# Mutating a minibinder against a bacterial RNA-binding protein

The target was an RNA-binding protein from Pseudomonadota, possibly a single domain of it.

Target sequence: MKPFALDPSMTTATGTFYPTGHVFALFANEEAARSAGQALQAQGRDDVAHATPPMILEHVVRTLGNADAPLPSVGAEGVIVRRIAQLASDGAHGLLLRATDSDAPETLRDLLQPLGPLAAFYYRRLVIEELVSAPAGPAR

Starting binder sequence: RRLRIEDVLKLVRADRPAPFDPEVEDEDGLDHVTIYVPPSASPKVREAARRFAERLMRALRAEGLDGPDVQVIIRFR

Predicted structure:
Amino acid sequence: MKPFALDPSMTTATGTFYPTGHVFALFANEEAARSAGQALQAQGRDDVAHATPPMILEHVVRTLGNADAPLPSVGAEGVIVRRIAQLASDGAHGLLLRATDSDAPETLRDLLQPLGPLAAFYYRRLVIEELVSAPAGPAR
Amino acid sequence: RRLRIEDVLKLVRADRPAPFDPEVEDEDGLDHVTIYVPPSASPKVREAARRFAERLMRALRAEGLDGPDVQVIIRFR
């Protein structure tokens, strides 16, 4: 599993985090993220990148491309970036994995859901698919 | 601004019906359109929902409603 790094293809013209063709999934802690990454690699997903909470807050939430800017960029991708920021502030780790055009969203969800993500977002060219979301209520 | 998103949504729905009723939502002052797809929806219905979402986003972009405070999200409920 490789360390997370943004490249220009993962942002919009305005610098907003939008890794088209990728899934970004959030896990409760480092161990959960590493276990999920190992399971994904065992299933042939070799390009999984790991983002720590500080990396998420610095690079995903700050989407302007200018790290010195004090203005929030959360409005650039609206609710999804805010959700990611909340999870990272609570200690969540992220995995970024590449999806090909042959990957059906249902297949990606079936791959990810058993791994226990808090959320998983599939960034398609025009829309975002929320493949996994936090449970509607607490597990009891 | 919310009214402009709803106007575009009305036009897109009038041109071709959606399989579900899309919702204009406000979370923490961020407007977006969410399409809720039941987990039991067939692959055909899910694909129709995706095609509708793409048409809506294209229509929003044509009206200058693209980017930072406008999103179309497909969410499984």

All structures and binding outcomes here are computed predictions, with no affinity measurements behind them.

Trial 1. Phe76→Tyr, in the binder's third strand, was expected to enhance affinity over the starting design. Phenylalanine had only grazed the target, whereas tyrosine rested against target Glu129 and hydrogen-bonded to it. The added hydroxyl probably gave the ring a useful partner on this polar surface. Although binder Leu30 lost contact with target Gly78, this design became the current lead.

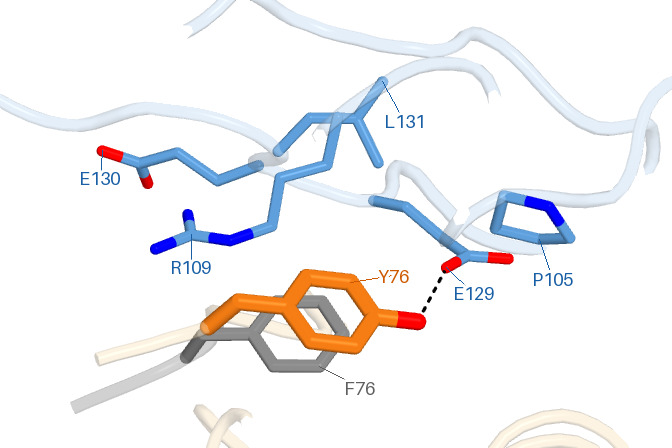
Phe76→Tyr, with the old side chain in gray, the new one in orange, and target Pro105, Arg109, Glu129, Glu130 and Leu131 in blue. Only one of the repeated predictions is pictured each time, with dashes for its possible hydrogen bonds; the description keeps to bonds found in a majority of the models.

Trial 2. Val72→Pro, in the same strand, was expected to reduce affinity sharply. Valine had leaned against target Val127 while its backbone hydrogen-bonded to that of target Ile128. Proline kept the bond but lost the packing. Its ring restricts the backbone and leaves no amide hydrogen, so it probably suited this paired strand poorly.

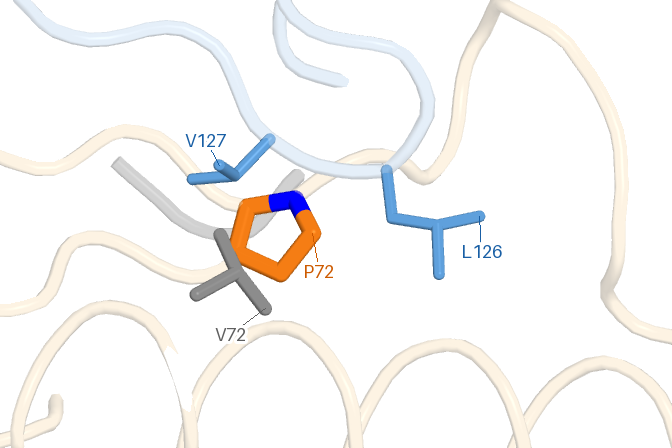
Val72→Pro beside target Leu126 and Val127.

Trial 3. Pro68→Gly, in a binder loop, left predicted affinity about the same. Proline had brushed target Ala76 and Gly78, and glycine made equally faint contact with target Thr14, Thr16 and Ala76. With little interaction to lose and none of substance gained, the mutation was not kept.

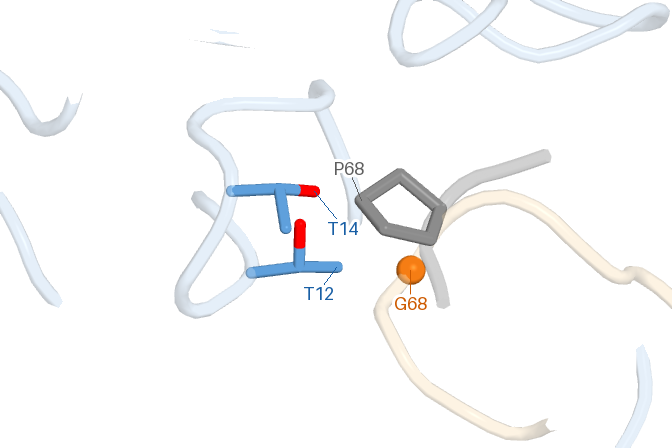
Pro68→Gly near target Thr12 and Thr14, with the old binder overlaid on the new pose.

Trial 4. Val72→Gln, back in the third strand, was expected to reduce affinity. Glutamine preserved valine's contacts with target Val127 and Ile128 and added a hydrogen bond to the backbone of target Leu126. However, the binder moved, and its Arg58 came away from that leucine. A compact, beta-branched residue may have supported the strand better than a long polar one, even with the extra bond.

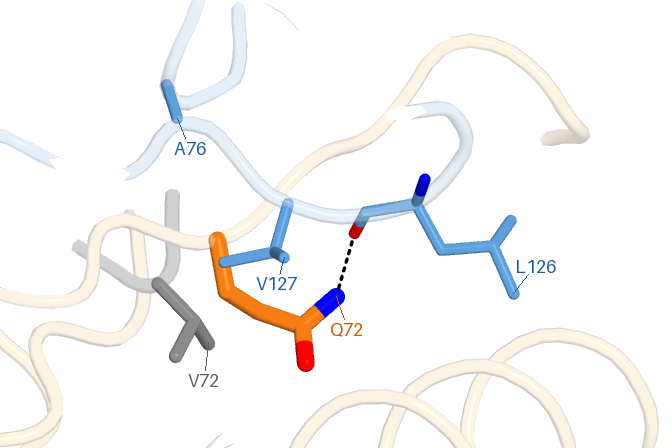
Val72→Gln with target Ala76, Leu126 and Val127.

Trial 5. Met57→Arg, in the binder's second helix, lowered predicted affinity. Both side chains lay against target Leu126, so the contacts alone did not explain the difference. A plausible reading is that nonpolar methionine made a better neighbor for leucine than arginine, whose charged tip is costly to shield from water.

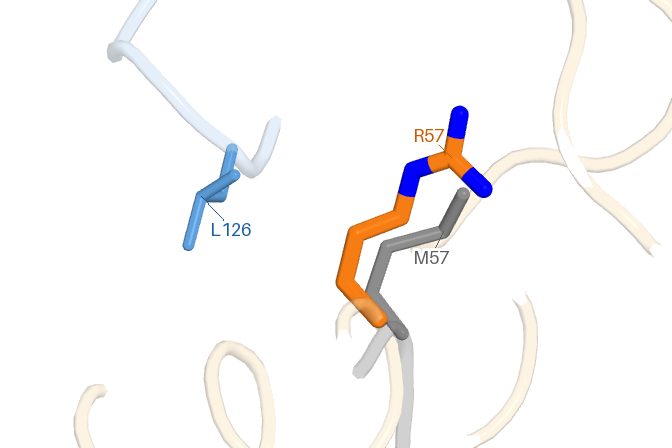
Met57→Arg next to target Leu126.

Trial 6. Arg61→Met, a turn farther along that helix, was expected to leave affinity essentially unchanged. Methionine, like arginine, only skimmed target Leu126. A greasier side chain apparently offered little without closer contact, and the current lead retained Arg61.

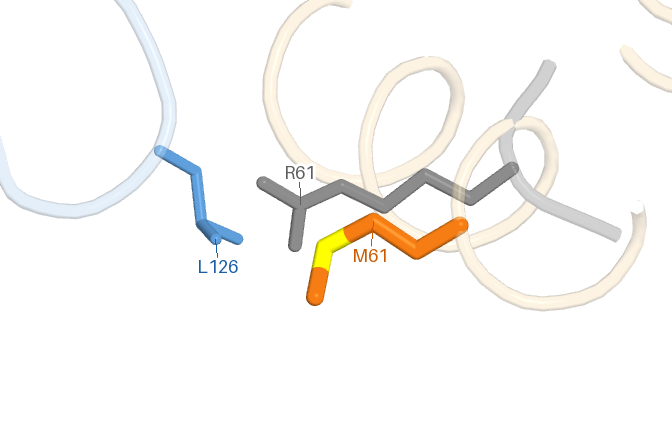
Arg61→Met next to target Leu126.

Trial 7. The loop mutation Pro68→Asp was expected to enhance affinity. Where proline had hardly engaged the target, aspartate hydrogen-bonded to target Thr12 and Thr14 and nestled against the latter. Binder Arg61 also settled onto target Leu126. A carboxylate readily accepts hydrogen bonds, which likely suited this threonine-rich target loop. Asp68 joined Tyr76 in the current lead.

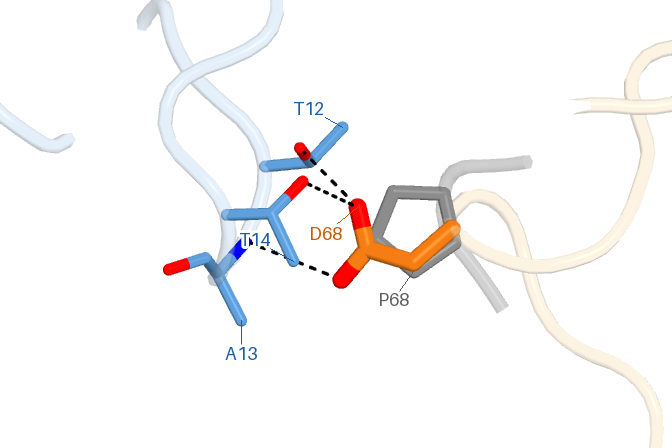
Pro68→Asp near target Thr12, Ala13 and Thr14, with the old binder overlaid on the new pose.

Trial 8. With Arg50→Tyr in the second helix, predicted affinity fell. Arginine had contacted target Pro105 and formed salt bridges with target Glu106 and Glu129. Tyrosine instead lay against target Arg124 and Val127, while the binder shifted and its Asp68 lost the hydrogen bond to target Thr12. The salt bridges seem to have been worth more than the new packing or any relief from sitting near positively charged Arg124.

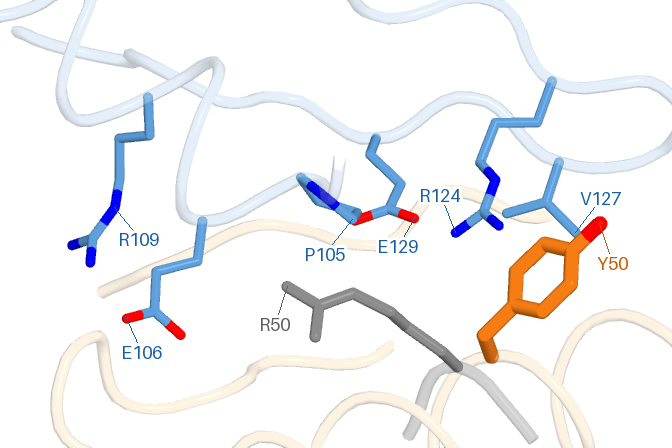
Arg50→Tyr among target Pro105, Glu106, Arg109, Arg124, Val127 and Glu129.

Trial 9. Gly67→Thr, beside binder Asp68, was expected to reduce affinity. Neither residue had a lasting contact with the target, yet the binder repositioned. Some packing appeared elsewhere, while binder Arg61 and Arg75 stopped resting on target Leu126 and Glu130, respectively. The effect was presumably indirect, perhaps because glycine allowed a loop shape that threonine disfavors.

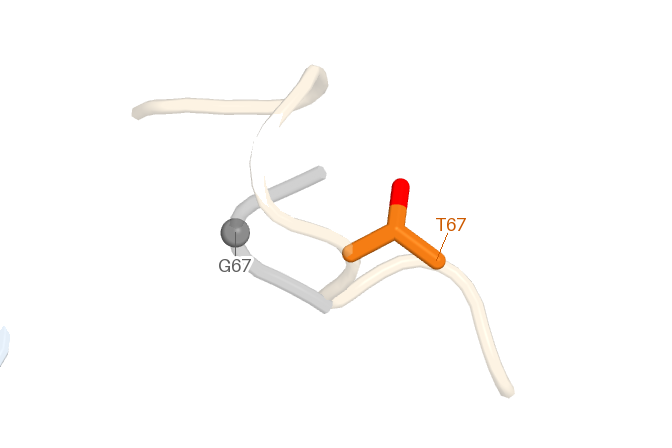
Gly67→Thr, with the old binder overlaid on the new pose and no target residue near enough to show.

Trial 10. Asp68→Ser weakened predicted binding. Aspartate's hydrogen bonds to target Thr12 and Thr14 disappeared, leaving serine in glancing contact with target Gly75 and Ala76. Being small and polar was apparently insufficient in this loop position, where the reach or charge of the carboxylate seemed to matter.

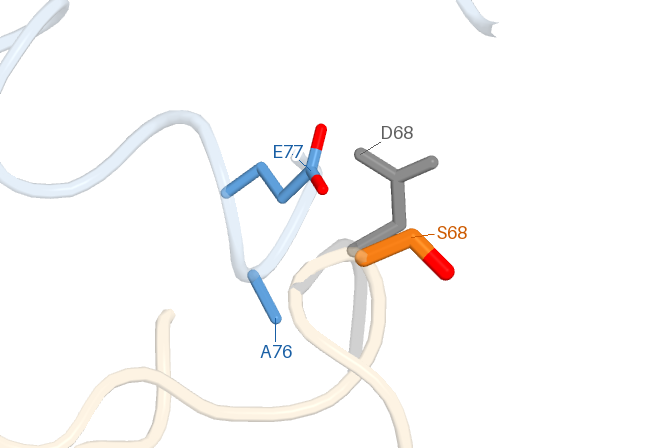
Asp68→Ser near target Ala76 and Glu77, with the old binder overlaid on the new pose.

Trial 11. Glu25→Pro, in the binder's first strand, was expected to reduce affinity. Neither residue engaged the target consistently, so direct contacts offered no explanation. Elsewhere, binder Ala53 met target Val127 and binder Arg61 left target Leu126. Proline may have disturbed the strand's own geometry.

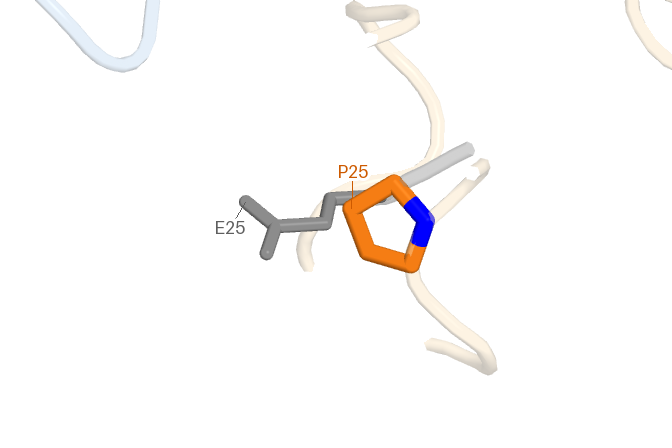
Glu25→Pro, with the old binder overlaid on the new pose and no target residue within drawing range.

Trial 12. Glu27→Ala, in the loop after that strand, raised predicted affinity. Glutamate had no stable target partner in the current lead, and alanine merely brushed target Val79. Meanwhile, binder Ala53 and Ile74 took over from Val72 in packing against target Val127. Removing a charge may have helped the binder settle, though the local contacts left the cause unclear. Ala27 was carried forward.

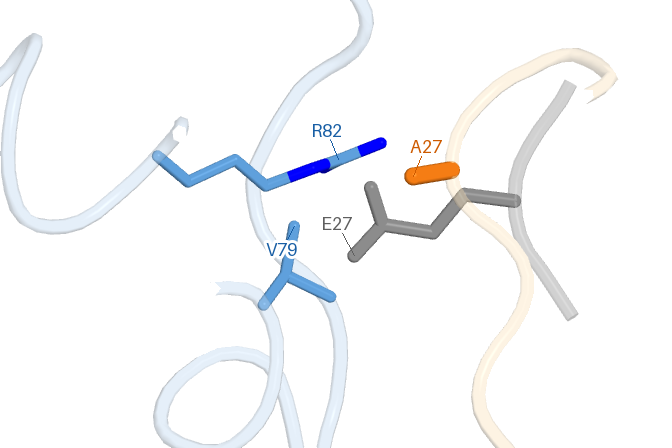
Glu27→Ala near target Val79 and Arg82, with the old binder overlaid on the new pose.

Trial 13. Ile74→Leu, in the third strand, was expected to reduce affinity. Leucine retained the backbone hydrogen bonds to target Ile128 and Glu130 and the contact with target Glu129. The binder shifted, however, and its Val72 replaced residue 74 against target Val127. Isoleucine branches closer to the backbone, a shape that favors strands and probably fitted better here.

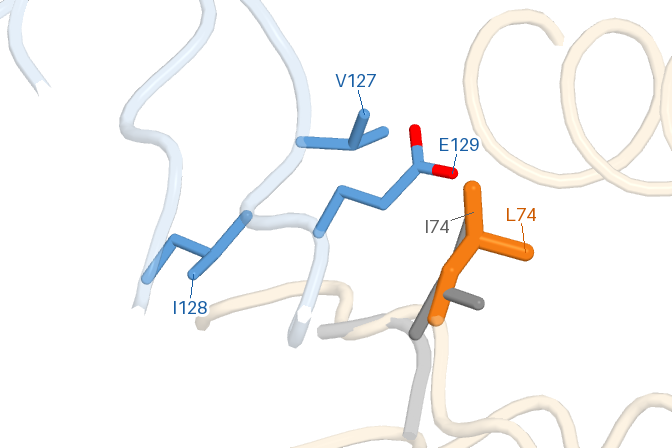
Ile74→Leu alongside target Val127, Ile128 and Glu129.

Trial 14. Thr34→His, in the binder's second strand, was expected to enhance affinity. Threonine had scarcely reached target Gly78, whereas the larger histidine ring sat against target Ile80. As the binder reseated, its Ala27 met target Glu77 and its Asp28 formed a backbone hydrogen bond with target Ala76. These gains apparently outweighed losses that included a salt bridge from binder Glu54 to target Arg124. His34 entered the current lead.

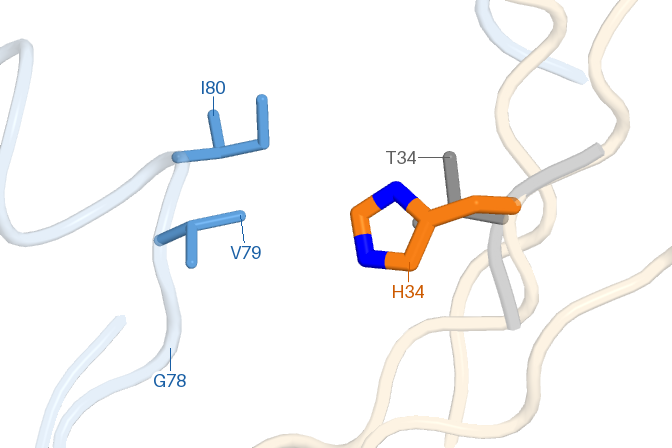
Thr34→His beside target Gly78, Val79 and Ile80.

Trial 15. Arg50→Tyr, now tried with Ala27 and His34 in place, was expected to reduce affinity greatly. The salt bridges to target Glu106 and Glu129 again gave way to packing against target Arg124 and Val127. Binder Glu25 also lost its hydrogen bond to the backbone of target Val79, and binder Ala27 left target Glu77. Those additional losses may explain the heavier penalty this time.

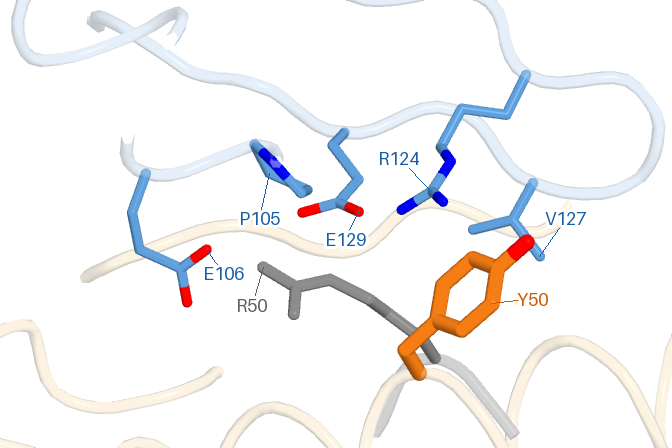
Arg50→Tyr among target Pro105, Glu106, Arg124, Val127 and Glu129.

Trial 16. His32→Tyr, in the second strand, made no appreciable difference to predicted affinity. Histidine had lightly touched target Val81, while tyrosine made fuller contact with both Ile80 and Val81 on that target helix. Why the added packing brought no benefit was unclear, and His32 stayed.

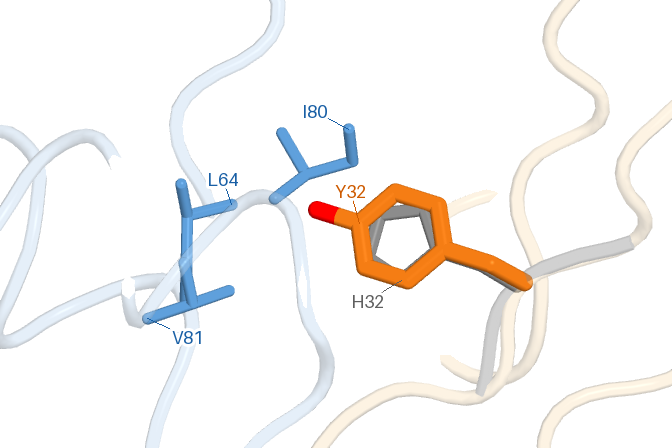
His32→Tyr with target Leu64, Ile80 and Val81.

Trial 17. Ile74→Leu, repeated on the current lead, was expected to reduce affinity. This time both residues made the same contacts with target Ile128, Glu129 and Glu130, but the binder moved and its Glu25 parted from target Gly78 and Val79. Losing contact with target Val127 therefore could not explain both leucine results. More likely, side-chain shape here influenced how the whole binder sat.

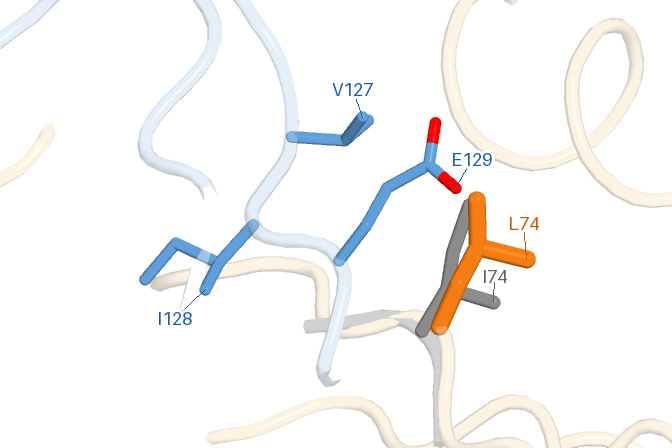
Ile74→Leu alongside target Val127, Ile128 and Glu129.

Trial 18. Arg50→Phe, in the second helix, lowered predicted affinity. Like tyrosine, phenylalanine rested on target Arg124 and Val127 and could not replace the salt bridges to target Glu106 and Glu129. Binder His34 also lost touch with target Ile80. The similar behavior of both aromatic residues pointed to the missing positive charge as the shared problem.

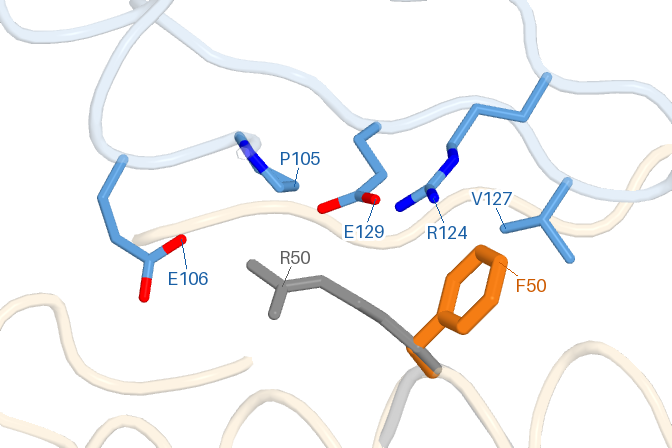
Arg50→Phe among target Pro105, Glu106, Arg124, Val127 and Glu129.

Trial 19. Asp68→Pro, which restored the starting loop residue, was expected to reduce affinity substantially. Proline still lay against target Thr12 and Thr14, but aspartate's hydrogen bonds to those residues and to target Thr16 were gone. The binder also shifted, breaking the backbone bond between its Asp28 and target Ala76. Simply filling the space seemed a poor substitute for hydrogen bonding.

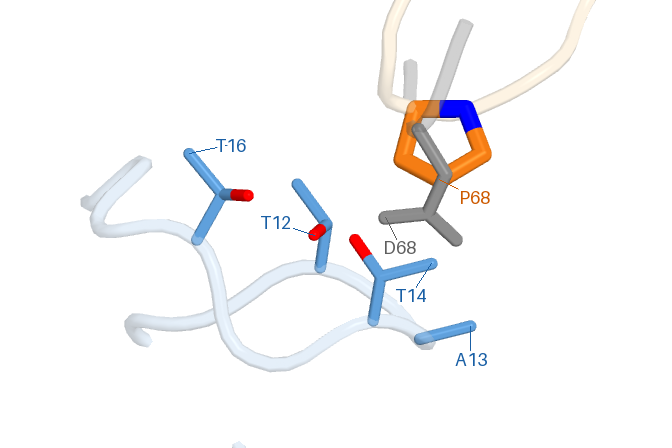
Asp68→Pro beside target Thr12, Ala13, Thr14 and Thr16.

The best design overall came from trial 14 and combined Glu27→Ala, Thr34→His, Pro68→Asp and Phe76→Tyr. It was expected to bind far more strongly than the starting design, and its interface was modelled with confidence.

Final binder sequence: RRLRIEDVLKLVRADRPAPFDPEVEDADGLDHVHIYVPPSASPKVREAARRFAERLMRALRAEGLDGDDVQVIIRYR

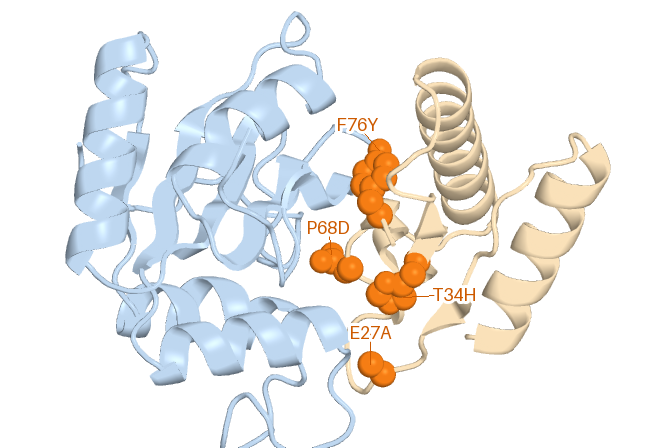
The whole final complex, with the target in pale blue, the binder in pale orange, and side chains that differ from the start as orange spheres.

For this target, the predictions favor a binder strand that pairs with the backbone of target Ile128 and Glu130. Beta-branched Val72 and Ile74 suited that role better than the replacements tried. Between them, binder Ile73 contacted target Ile80, Phe121 and Ile128, and nearby binder Arg75 formed a salt bridge with target Glu130, although neither position was varied.

Around that strand, the predictions favor matched polar partners: aspartate at binder position 68 for target Thr12, Thr14 and Thr16, arginine at 50 for target Glu106 and Glu129, and tyrosine at 76 for a hydrogen bond to target Glu129. They also prefer nonpolar methionine at binder position 57 against target Leu126, a histidine ring at 34 against target Ile80, and small, neutral alanine at 27.

In the binder, the predictions argue against aromatic replacements for Arg50, arginine at 57, serine or proline in place of Asp68, proline at strand positions 25 and 72, and threonine in place of Gly67. They also favor judging each new contact by what happens across the rest of the interface, since an extra hydrogen bond or more packing did not always enhance expected affinity.